Scientist: A phenylalanine on a helix is the only aromatic residue in this site on a Campylobacter helix-turn-helix transcriptional regulator. The binder is a nanobody, numbered sequentially.

Target: MKNEAALAVGARLASVRKAENLKQIQMAKKFDVSPRIYSYIESGVSPLRPEMMIILFKEFKVDLQWLITGEAIPTSKEVLNTMRVK

Starting nanobody: QVQLQESGGGLVQAGGSLRLSCAASGSISEYSFMGWYRQAPGKQREFVAISYLTITFYAGSVKGRFTISRDNAKNTVYLQMNSLEPEDTAVYYCNVLEVYSAYWGQGTQVTVSA

Modelled complex:
Amino acid sequence: MKNEAALAVGARLASVRKAENLKQIQMAKKFDVSPRIYSYIESGVSPLRPEMMIILFKEFKVDLQWLITGEAIPTSKEVLNTMRVK
Amino acid sequence: QVQLQESGGGLVQAGGSLRLSCAASGSISEYSFMGWYRQAPGKQREFVAISYLTITFYAGSVKGRFTISRDNAKNTVYLQMNSLEPEDTAVYYCNVLEVYSAYWGQGTQVTVSA
């Protein structure tokens, strides 16, 4: 696993958690993983799992293009809001 | 490196149907997200549909009219578009998301005439 990409994805995941005022243990429960596994993912030691991406998209309304690449999606604010809200 | 090739676009009258295909070359995980976005002239690109394993999601404007499907053996995703309306006119782009990579196709034009 390439550390720079994993570190960046983990940092963006941490920012999502902090914006929701959640602790890592609460996030781990939402993703049905152990707190240790969640901590490894957020710190970039372990890769983000596709099942977590589904939860982030549906429940946290996270733009997956941004989460994966860090770049603003080349689509409208309306598309970004749809991915984040719905 | 993944390359995506869309096909199936064209001109169709309102109420008609089209089926888009997107074939991926190169290595794609069965756990990747495959989906469709579209961009109408003078507008920004918008989400249409996405597929992950057996799970699908649709934009509200196309739900019930469009169906996304996936053939993992062929690394291909499809978009069946029914009950087409002039507002569906756009360039349709295939998209693949993996854990650390995002890929886009070149787009295929769909034009729906009144």
């Amino acid at each position: 696993m390439k550390n720079e990409a994993a570190l960046a994805v983990g940092a963006r995941l941490a920012s999502v958690r902090k914006a929701e005022n959640l602790k890592q243990i609460q996030m781990a429960k939402k993703f049905d993983v152990s707190p240790r596994i969640y901590s490894y993912i957020e710190s970039g030691v372990s890769p983000l799992r596709p099942e977590m991406m589904i939860i982030l998209f549906k429940e946290f309304k996270v733009d997956l293009q941004w989460l994966i690449t860090g770049e603003a999606i080349p689509t409208s604010k309306e598309v970004l809001n749809t991915m984040r809200v719905k | 490196q993944v390359q995506l090739q869309e096909s199936g676009g064209g001109l169709v009258q309102a109420g008609g149907s089209l089926r888009l295909s997107c074939a991926a070359s190169g290595s794609i995980s069965e756990y990747s997200f495959m989906g469709w976005y579209r961009q109408a002239p003078g507008k920004q690109r918008e989400f249409v549909a996405i597929s992950y394993l057996t799970i699908t999601f649709y934009a509200g404007s196309v739900k019930g009219r469009f169906t996304i499907s996936r053939d993992n053996a062929k690394n291909t995703v499809y978009l069946q578009m029914n009950s087409l309306e002039p507002e569906d006119t756009a360039v349709y782009y295939c998209n693949v998301l993996e854990v650390y990579s995002a890929y886009w196709g070149q787009g295929t034009q769909v034009t729906v005439s009144a």

Colleague: That is target F57, and the binder starts with an F57 too. All structures and binding effects here come from computer predictions, with no laboratory measurement. Each step is compared with the parent sequence, the best design so far.

Scientist: Binder Y100, in CDR3, rests against target A5, A6, V9 and P47. What is the expected affinity change for Y100V?

Colleague: A decrease, and no reliable pose emerges. Valine is probably too short to cover that patch of small, nonpolar side chains.

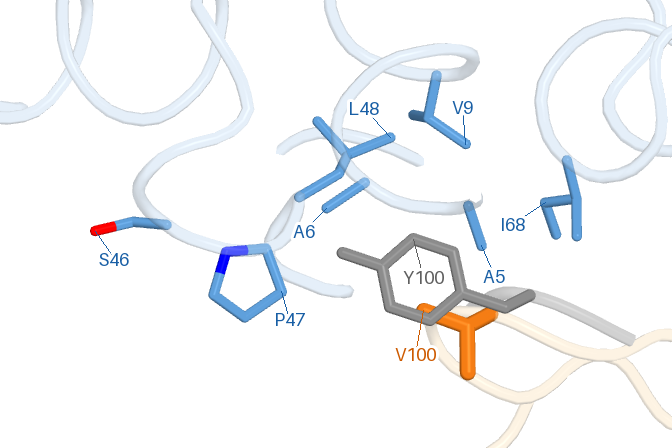
Y100V near target A5, A6, V9 and P47, with the old side chain gray, the new one orange and the target blue. In every panel, a dashed line is a polar contact in that particular model; the text counts only contacts that most of the models share.

Scientist: Binder F57, in CDR2, touches target I54, F57 and K58, while N95 in CDR3 grazes Q65. Say whether F57L with N95T raises binding.

Colleague: It does in the prediction, so both enter the parent sequence. L57 keeps target F57 and K58, and T95 has no stable partner. Framework Y37 gains hydrogen bonds to target D63 and the Q65 backbone. The binder may settle better, though neither mutation can be credited alone.

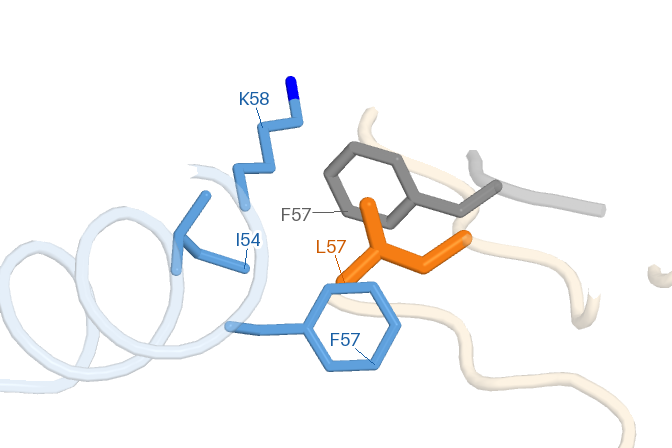
F57L beside target I54, F57 and K58.

Scientist: Binder F33, in CDR1, sits against target P50, M53, I54 and L64, and E98 in CDR3 skims I68. Is F33Y with E98V likely to hurt?

Colleague: Yes, predicted binding falls. Y33 hydrogen-bonds to the target's P50 backbone, V98 still skims I68, and binder L97 gains I68. A hydroxyl may be costly in such greasy surroundings, but V98 could also be responsible.

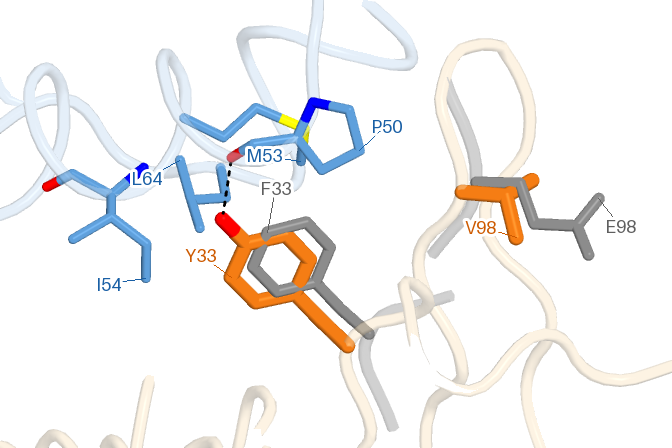
F33Y, from the variant with E98V, among target P50, M53, I54 and L64.

Scientist: Binder Y100 now touches target A5, A6 and P47. Estimate whether Y100W improves, impairs or maintains binding.

Colleague: It likely maintains it, so the parent sequence stays. Tryptophan adds target V9, while binder V99 loses L48. Either large ring seems able to cover the patch.

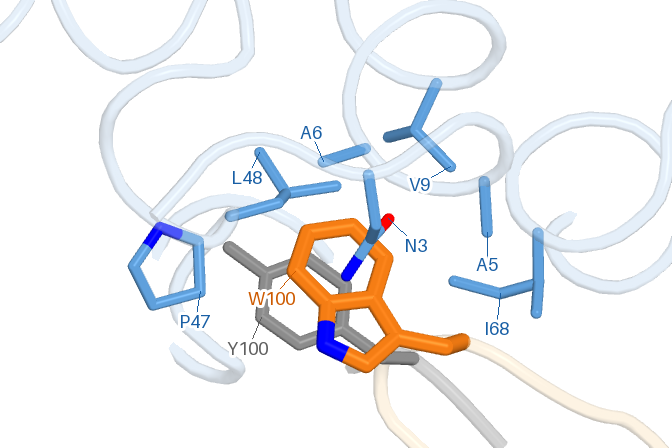
Y100W near target A5, A6, V9 and P47.

Scientist: Give me a call on S29D, L57I, S101D and A102S: keep, cut or indifferent? Binder S29 in CDR1 has no regular partner, L57 touches target F57 and K58, and CDR3's S101 and A102 brush I68, with A102 also brushing T69.

Colleague: Cut; predicted binding worsens sharply, with no trustworthy pose. Added charge near nonpolar I68 or altered branching at binder 57 might contribute.

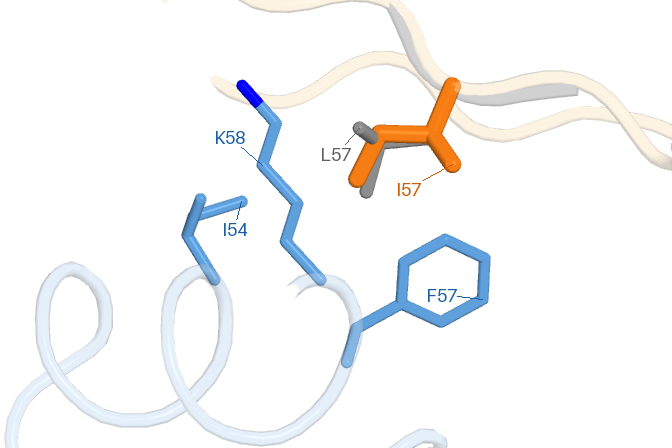
L57I laid onto the earlier design's pose, beside target I54, F57 and K58.

Scientist: Binder L57 lies against target F57 and K58, and V99 in CDR3 against L48. What affinity change is expected for L57V with V99F?

Colleague: A large decrease, without a dependable pose. Valine shortens one contact while phenylalanine may crowd the other, and the effects can't be separated.

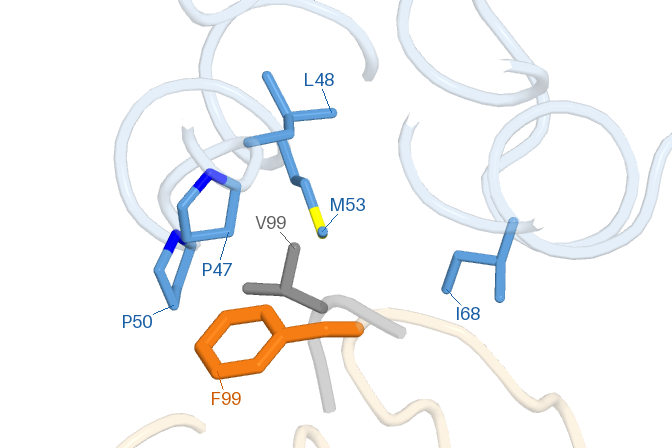
V99F near target P47, L48 and P50.

Scientist: Binder I55, in CDR2, touches target I54. Does I55E raise binding?

Colleague: It does in the model, and joins the parent sequence. Glutamate still touches I54 and adds a salt bridge to target K58. Its carbon stem probably preserves the packing while its charged tip pairs with the lysine.

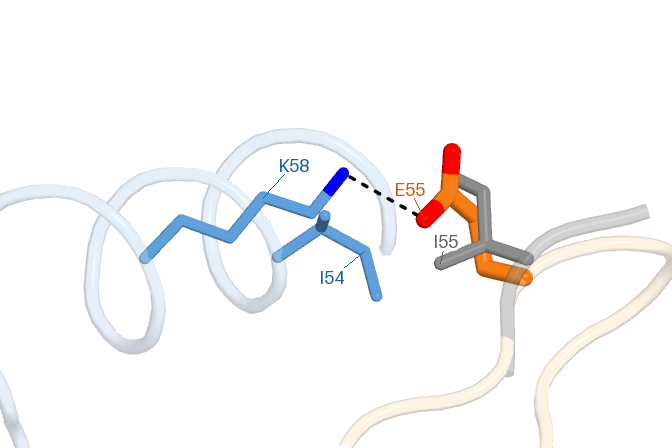
I55E beside target I54 and K58.

Scientist: Binder L97, in CDR3, contacts target L64 and Q65. Is L97I likely to hurt?

Colleague: No, predicted binding stays about level, and leucine remains. Isoleucine keeps both contacts and adds I68, while binder T95 hydrogen-bonds to Q65. Similar size and greasiness probably make the two interchangeable here.

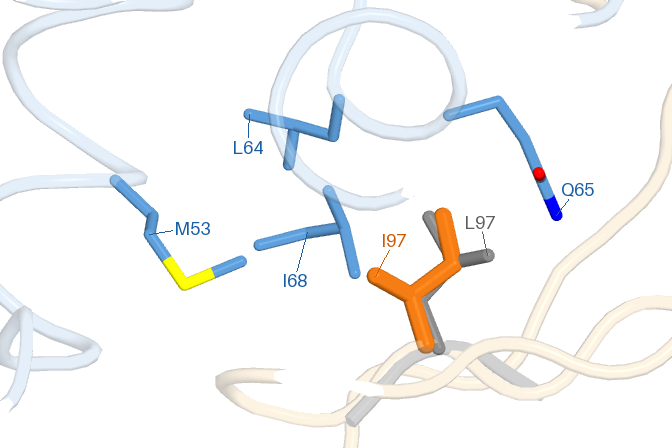
L97I among target M53, L64, Q65 and I68.

Scientist: Estimate the effect of Y31E, I50F, E98S and A102S. Binder Y31 in CDR1 grazes target P50, I50 in CDR2 lacks a stable contact, E98 grazes I68, and A102 grazes T69.

Colleague: Binding likely improves, and all four enter the parent sequence. F50 reaches target L64, S102 and T95 hydrogen-bond to Q65, and E31 and S98 remain peripheral. Binder L57 gains I54 and L97 gains M53, though F33 loses P50 and Y52 loses its hydrogen bond to E51. Fuller packing and polar partners for Q65 plausibly help, but the credit belongs to the group.

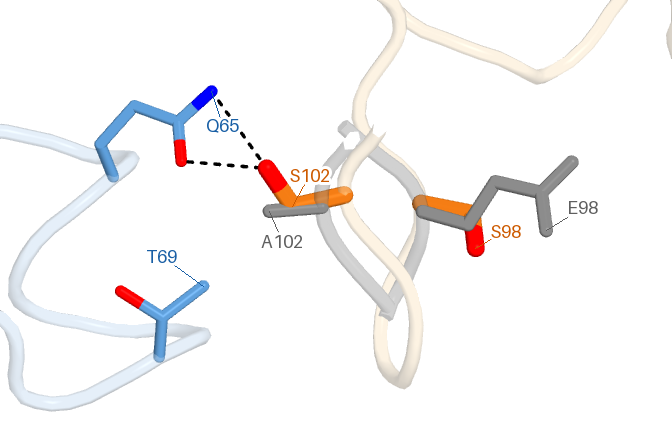
A102S and E98S, with target Q65 and T69.

Scientist: Your call on F33G, Y52N, L57S and Y100R? Binder F33 touches target M53, I54 and L64; Y52 in CDR2 touches P50 and I54; L57 touches I54, F57 and K58; and Y100 touches A5, A6 and P47.

Colleague: Cut; modelled binding is far worse, and the pose is uncertain. Stripping rings and leucine from these positions probably removes much of the nonpolar contact.

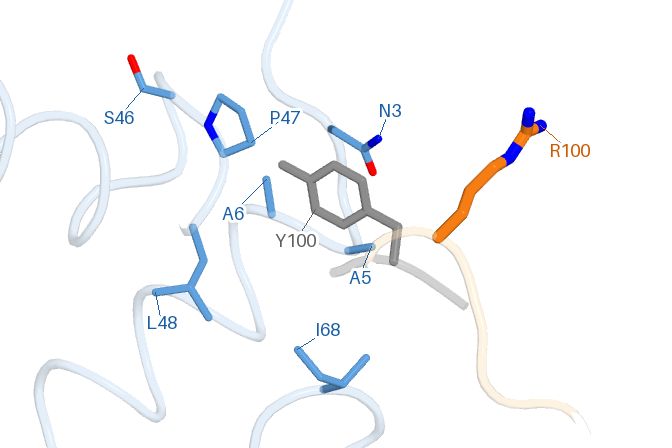
Y100R laid onto the earlier design's pose, near target A5, A6 and P47.

Scientist: What affinity change is expected for Y58V, T95H, S98F and Y100V? Binder Y58 in CDR2 brushes target F57, T95 hydrogen-bonds to Q65, S98 brushes I68, and Y100 covers A5, A6 and P47.

Colleague: A steep decrease, with no convincing pose. Y100V is unfavorable alone, making it a suspect, and histidine may not fit where threonine meets Q65.

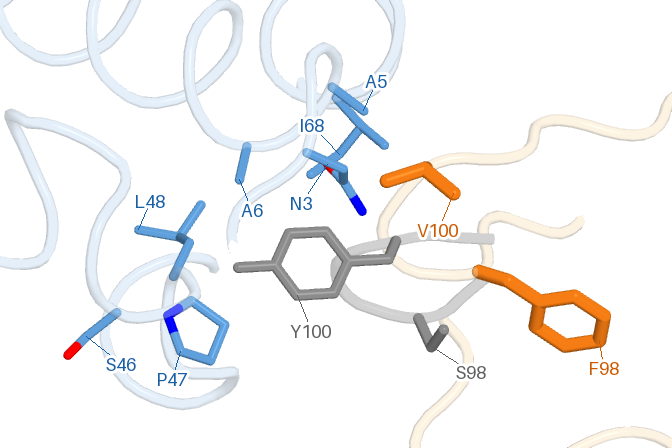
Y100V and S98F, with target A5, A6, P47 and I68.

Scientist: Say whether F33Y, L57F, V99A and S101F raise binding. Binder F33 meets target M53, I54 and L64; L57 meets I54, F57 and K58; V99 meets L48 and P50; and S101 skims I68.

Colleague: They don't; they greatly lower predicted binding and leave the pose unresolved. Alanine may leave a gap beside L48, and F33Y recurs from an earlier loss, but neither is isolated.

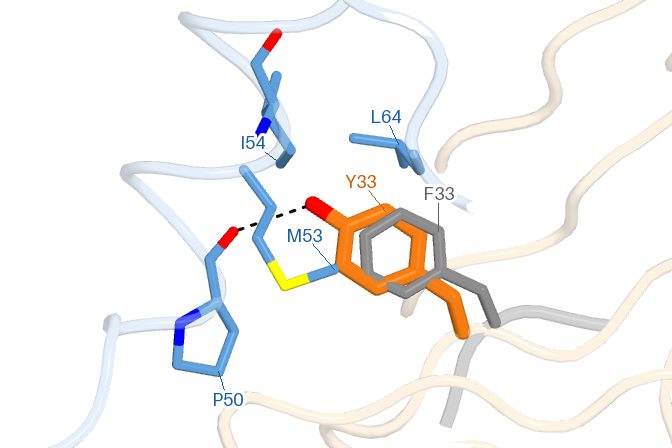
F33Y among target P50, M53, I54 and L64.

Scientist: Are E31I, Y52W, L97Y and S102A likely to hurt? Binder E31 grazes target P50; Y52 touches P50 and I54; L97 touches M53, L64, Q65 and I68; and S102 hydrogen-bonds to Q65.

Colleague: Yes, badly, in the prediction. I31 stays marginal and W52 adds target E51, but Y97 loses M53 and L64, and the hydrogen bonds from binder 95 and 102 to Q65 disappear. The ring at 97 may fit poorly, compounding the loss of serine's hydroxyl.

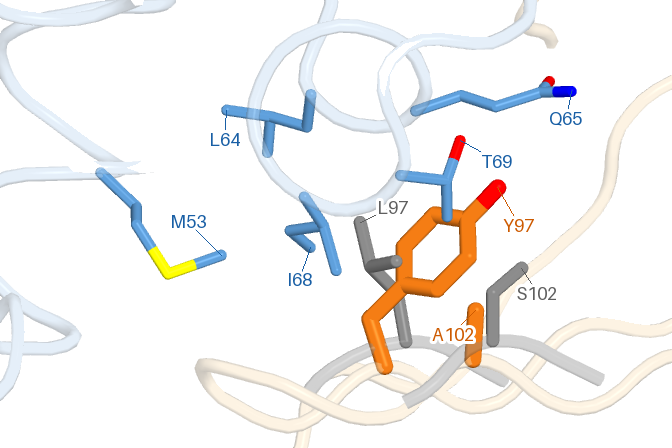
L97Y and S102A near target M53, L64, Q65 and I68.

Scientist: Estimate the effect of Y52H, E55M, T95E and S102Q. Binder Y52 touches target P50 and I54, E55 touches I54 and pairs with K58, and T95 and S102 hydrogen-bond to Q65.

Colleague: They likely impair binding severely, and no pose is credible. Methionine cannot form the salt bridge, and longer side chains may overshoot Q65.

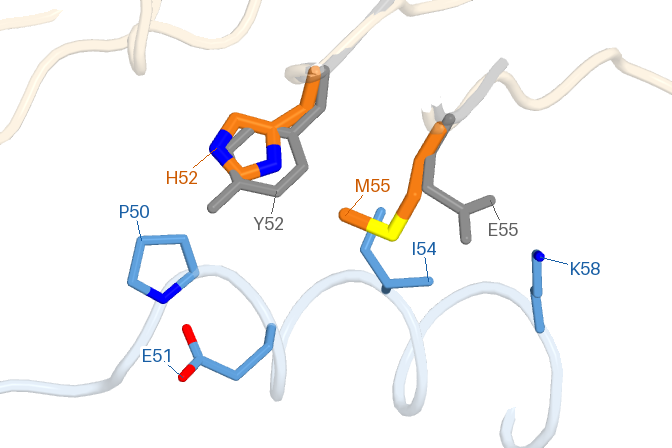
E55M and Y52H laid onto the earlier design's pose, near target P50, I54 and K58.

Scientist: Binder Y58 only brushes target F57. Keep, cut or indifferent on Y58K?

Colleague: Indifferent; computed binding is flat, so tyrosine stays. Lysine brushes F57 too, suggesting this position contributes little.

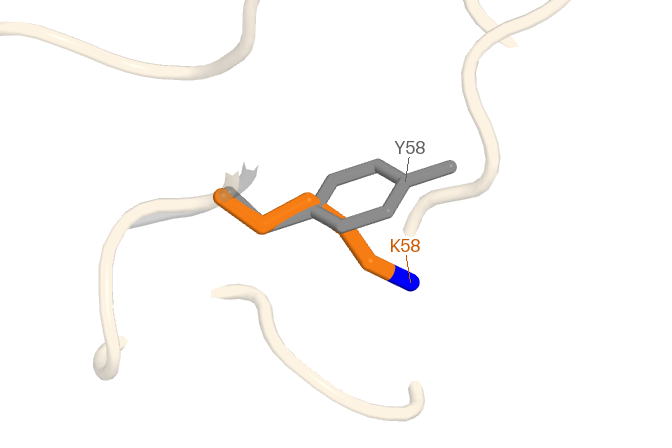
Y58K, with no target residue close enough to draw.

Scientist: Binder F33 lies against target M53, I54 and L64, and S101 skims I68. What is the expected affinity change for F33I with S101I?

Colleague: A large decrease. I33 trades L64 for P50, and I101 still only skims I68. Binder Y37 loses its bond to the Q65 backbone, E55 loses I54, and L97 loses M53. Perhaps isoleucine cannot fill the ring's space, though S101I may contribute.

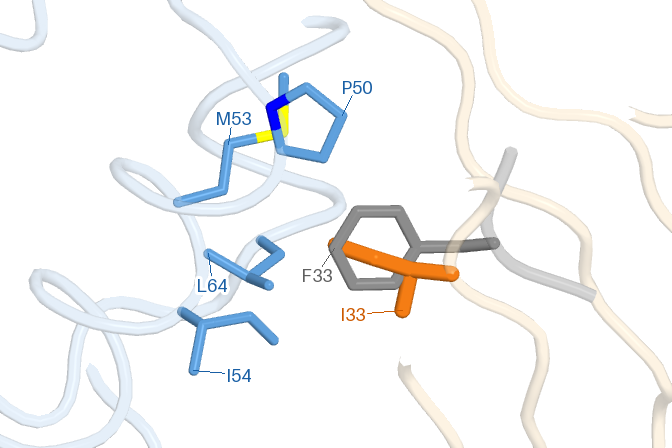
F33I among target P50, M53, I54 and L64.

Scientist: Binder L97 nestles among target M53, L64, Q65 and I68. Does L97F raise binding?

Colleague: It doesn't; predicted binding drops heavily. The ring gains target T69 but loses M53. Despite some new contacts elsewhere, binder F33 loses I54, L57 loses K58, and Y37 loses its bond to the Q65 backbone. The extra bulk probably shifts the whole interface.

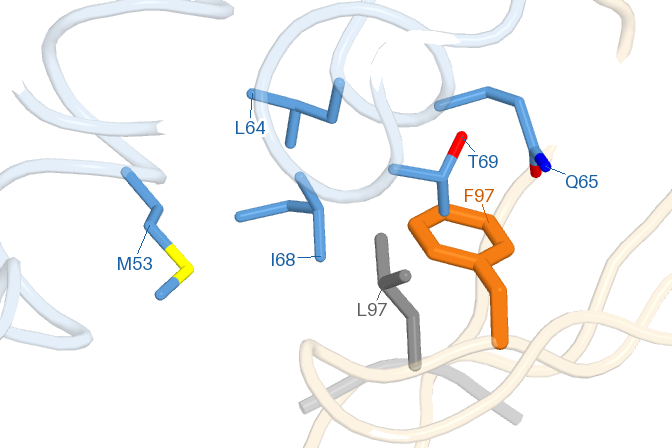
L97F near target M53, L64, Q65, I68 and T69.

Scientist: Is F33H with S102A likely to hurt? Binder F33 touches target M53, I54 and L64, and S102 hydrogen-bonds to Q65.

Colleague: Yes, the predicted loss is large. H33 bonds to the target's P50 backbone but loses L64. Binder 95 and 102 stop bonding to Q65, and L97 loses Q65 and I68. New hydrogen bonds, including one from Y52 to the E51 backbone, apparently don't compensate.

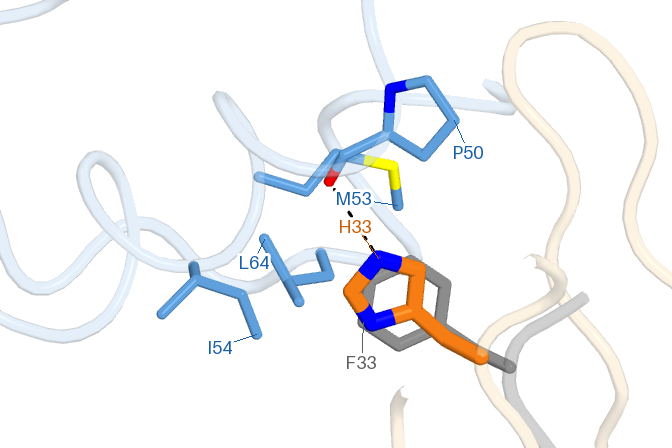
F33H among target P50, M53, I54 and L64.

Scientist: Binder F50 touches target L64, and L57 touches I54, F57 and K58. Estimate the effect of F50L with L57V.

Colleague: They likely impair binding greatly. L50 hardly reaches L64, V57 and E55 lose I54, and L97 loses M53. Both replacements are smaller, which probably loosens the packing.

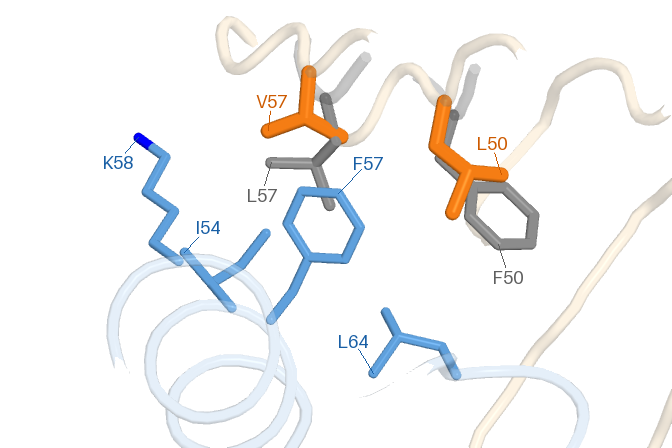
L57V and F50L, with target I54, F57, K58 and L64.

Scientist: Which design comes out best?

Colleague: The one carrying Y31E, I50F, I55E, F57L, N95T, E98S and A102S. It is predicted to bind far better than the start, with a confidently modelled interface.

Final sequence: QVQLQESGGGLVQAGGSLRLSCAASGSISEESFMGWYRQAPGKQREFVAFSYLTETLYAGSVKGRFTISRDNAKNTVYLQMNSLEPEDTAVYYCTVLSVYSSYWGQGTQVTVSA

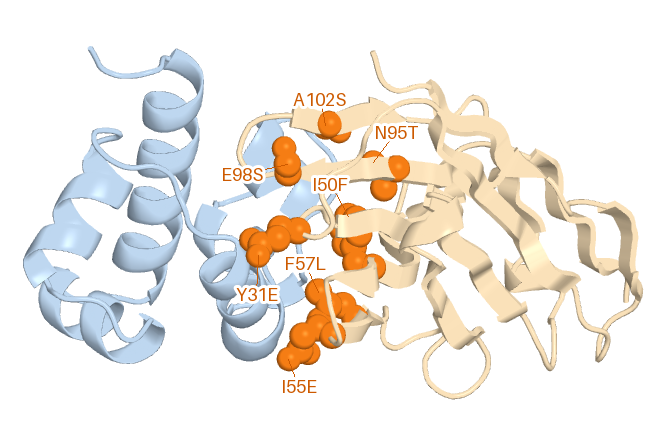
The final complex, with the target pale blue, the binder pale orange and side chains that differ from the start as orange spheres.

Scientist: So what does this target want?

Colleague: The predictions favor close nonpolar packing on target P50, M53, I54, F57 and L64, supplied by binder F33, F47, F50, Y52, L57 and L97. Position 97 suits leucine or isoleucine, and 100 suits a large aromatic over target A5, A6 and P47. Around that core, they favor glutamate at 55 for target K58, and hydroxyls on Y37, T95 and S102 for D63 and Q65.

They argue against a ring at binder 97 or valine at 100. Replacing F33, or putting valine or isoleucine at 57, also accompanies predicted losses, although always alongside other mutations. An extra contact does not by itself signal improvement, especially when neighboring residues lose theirs.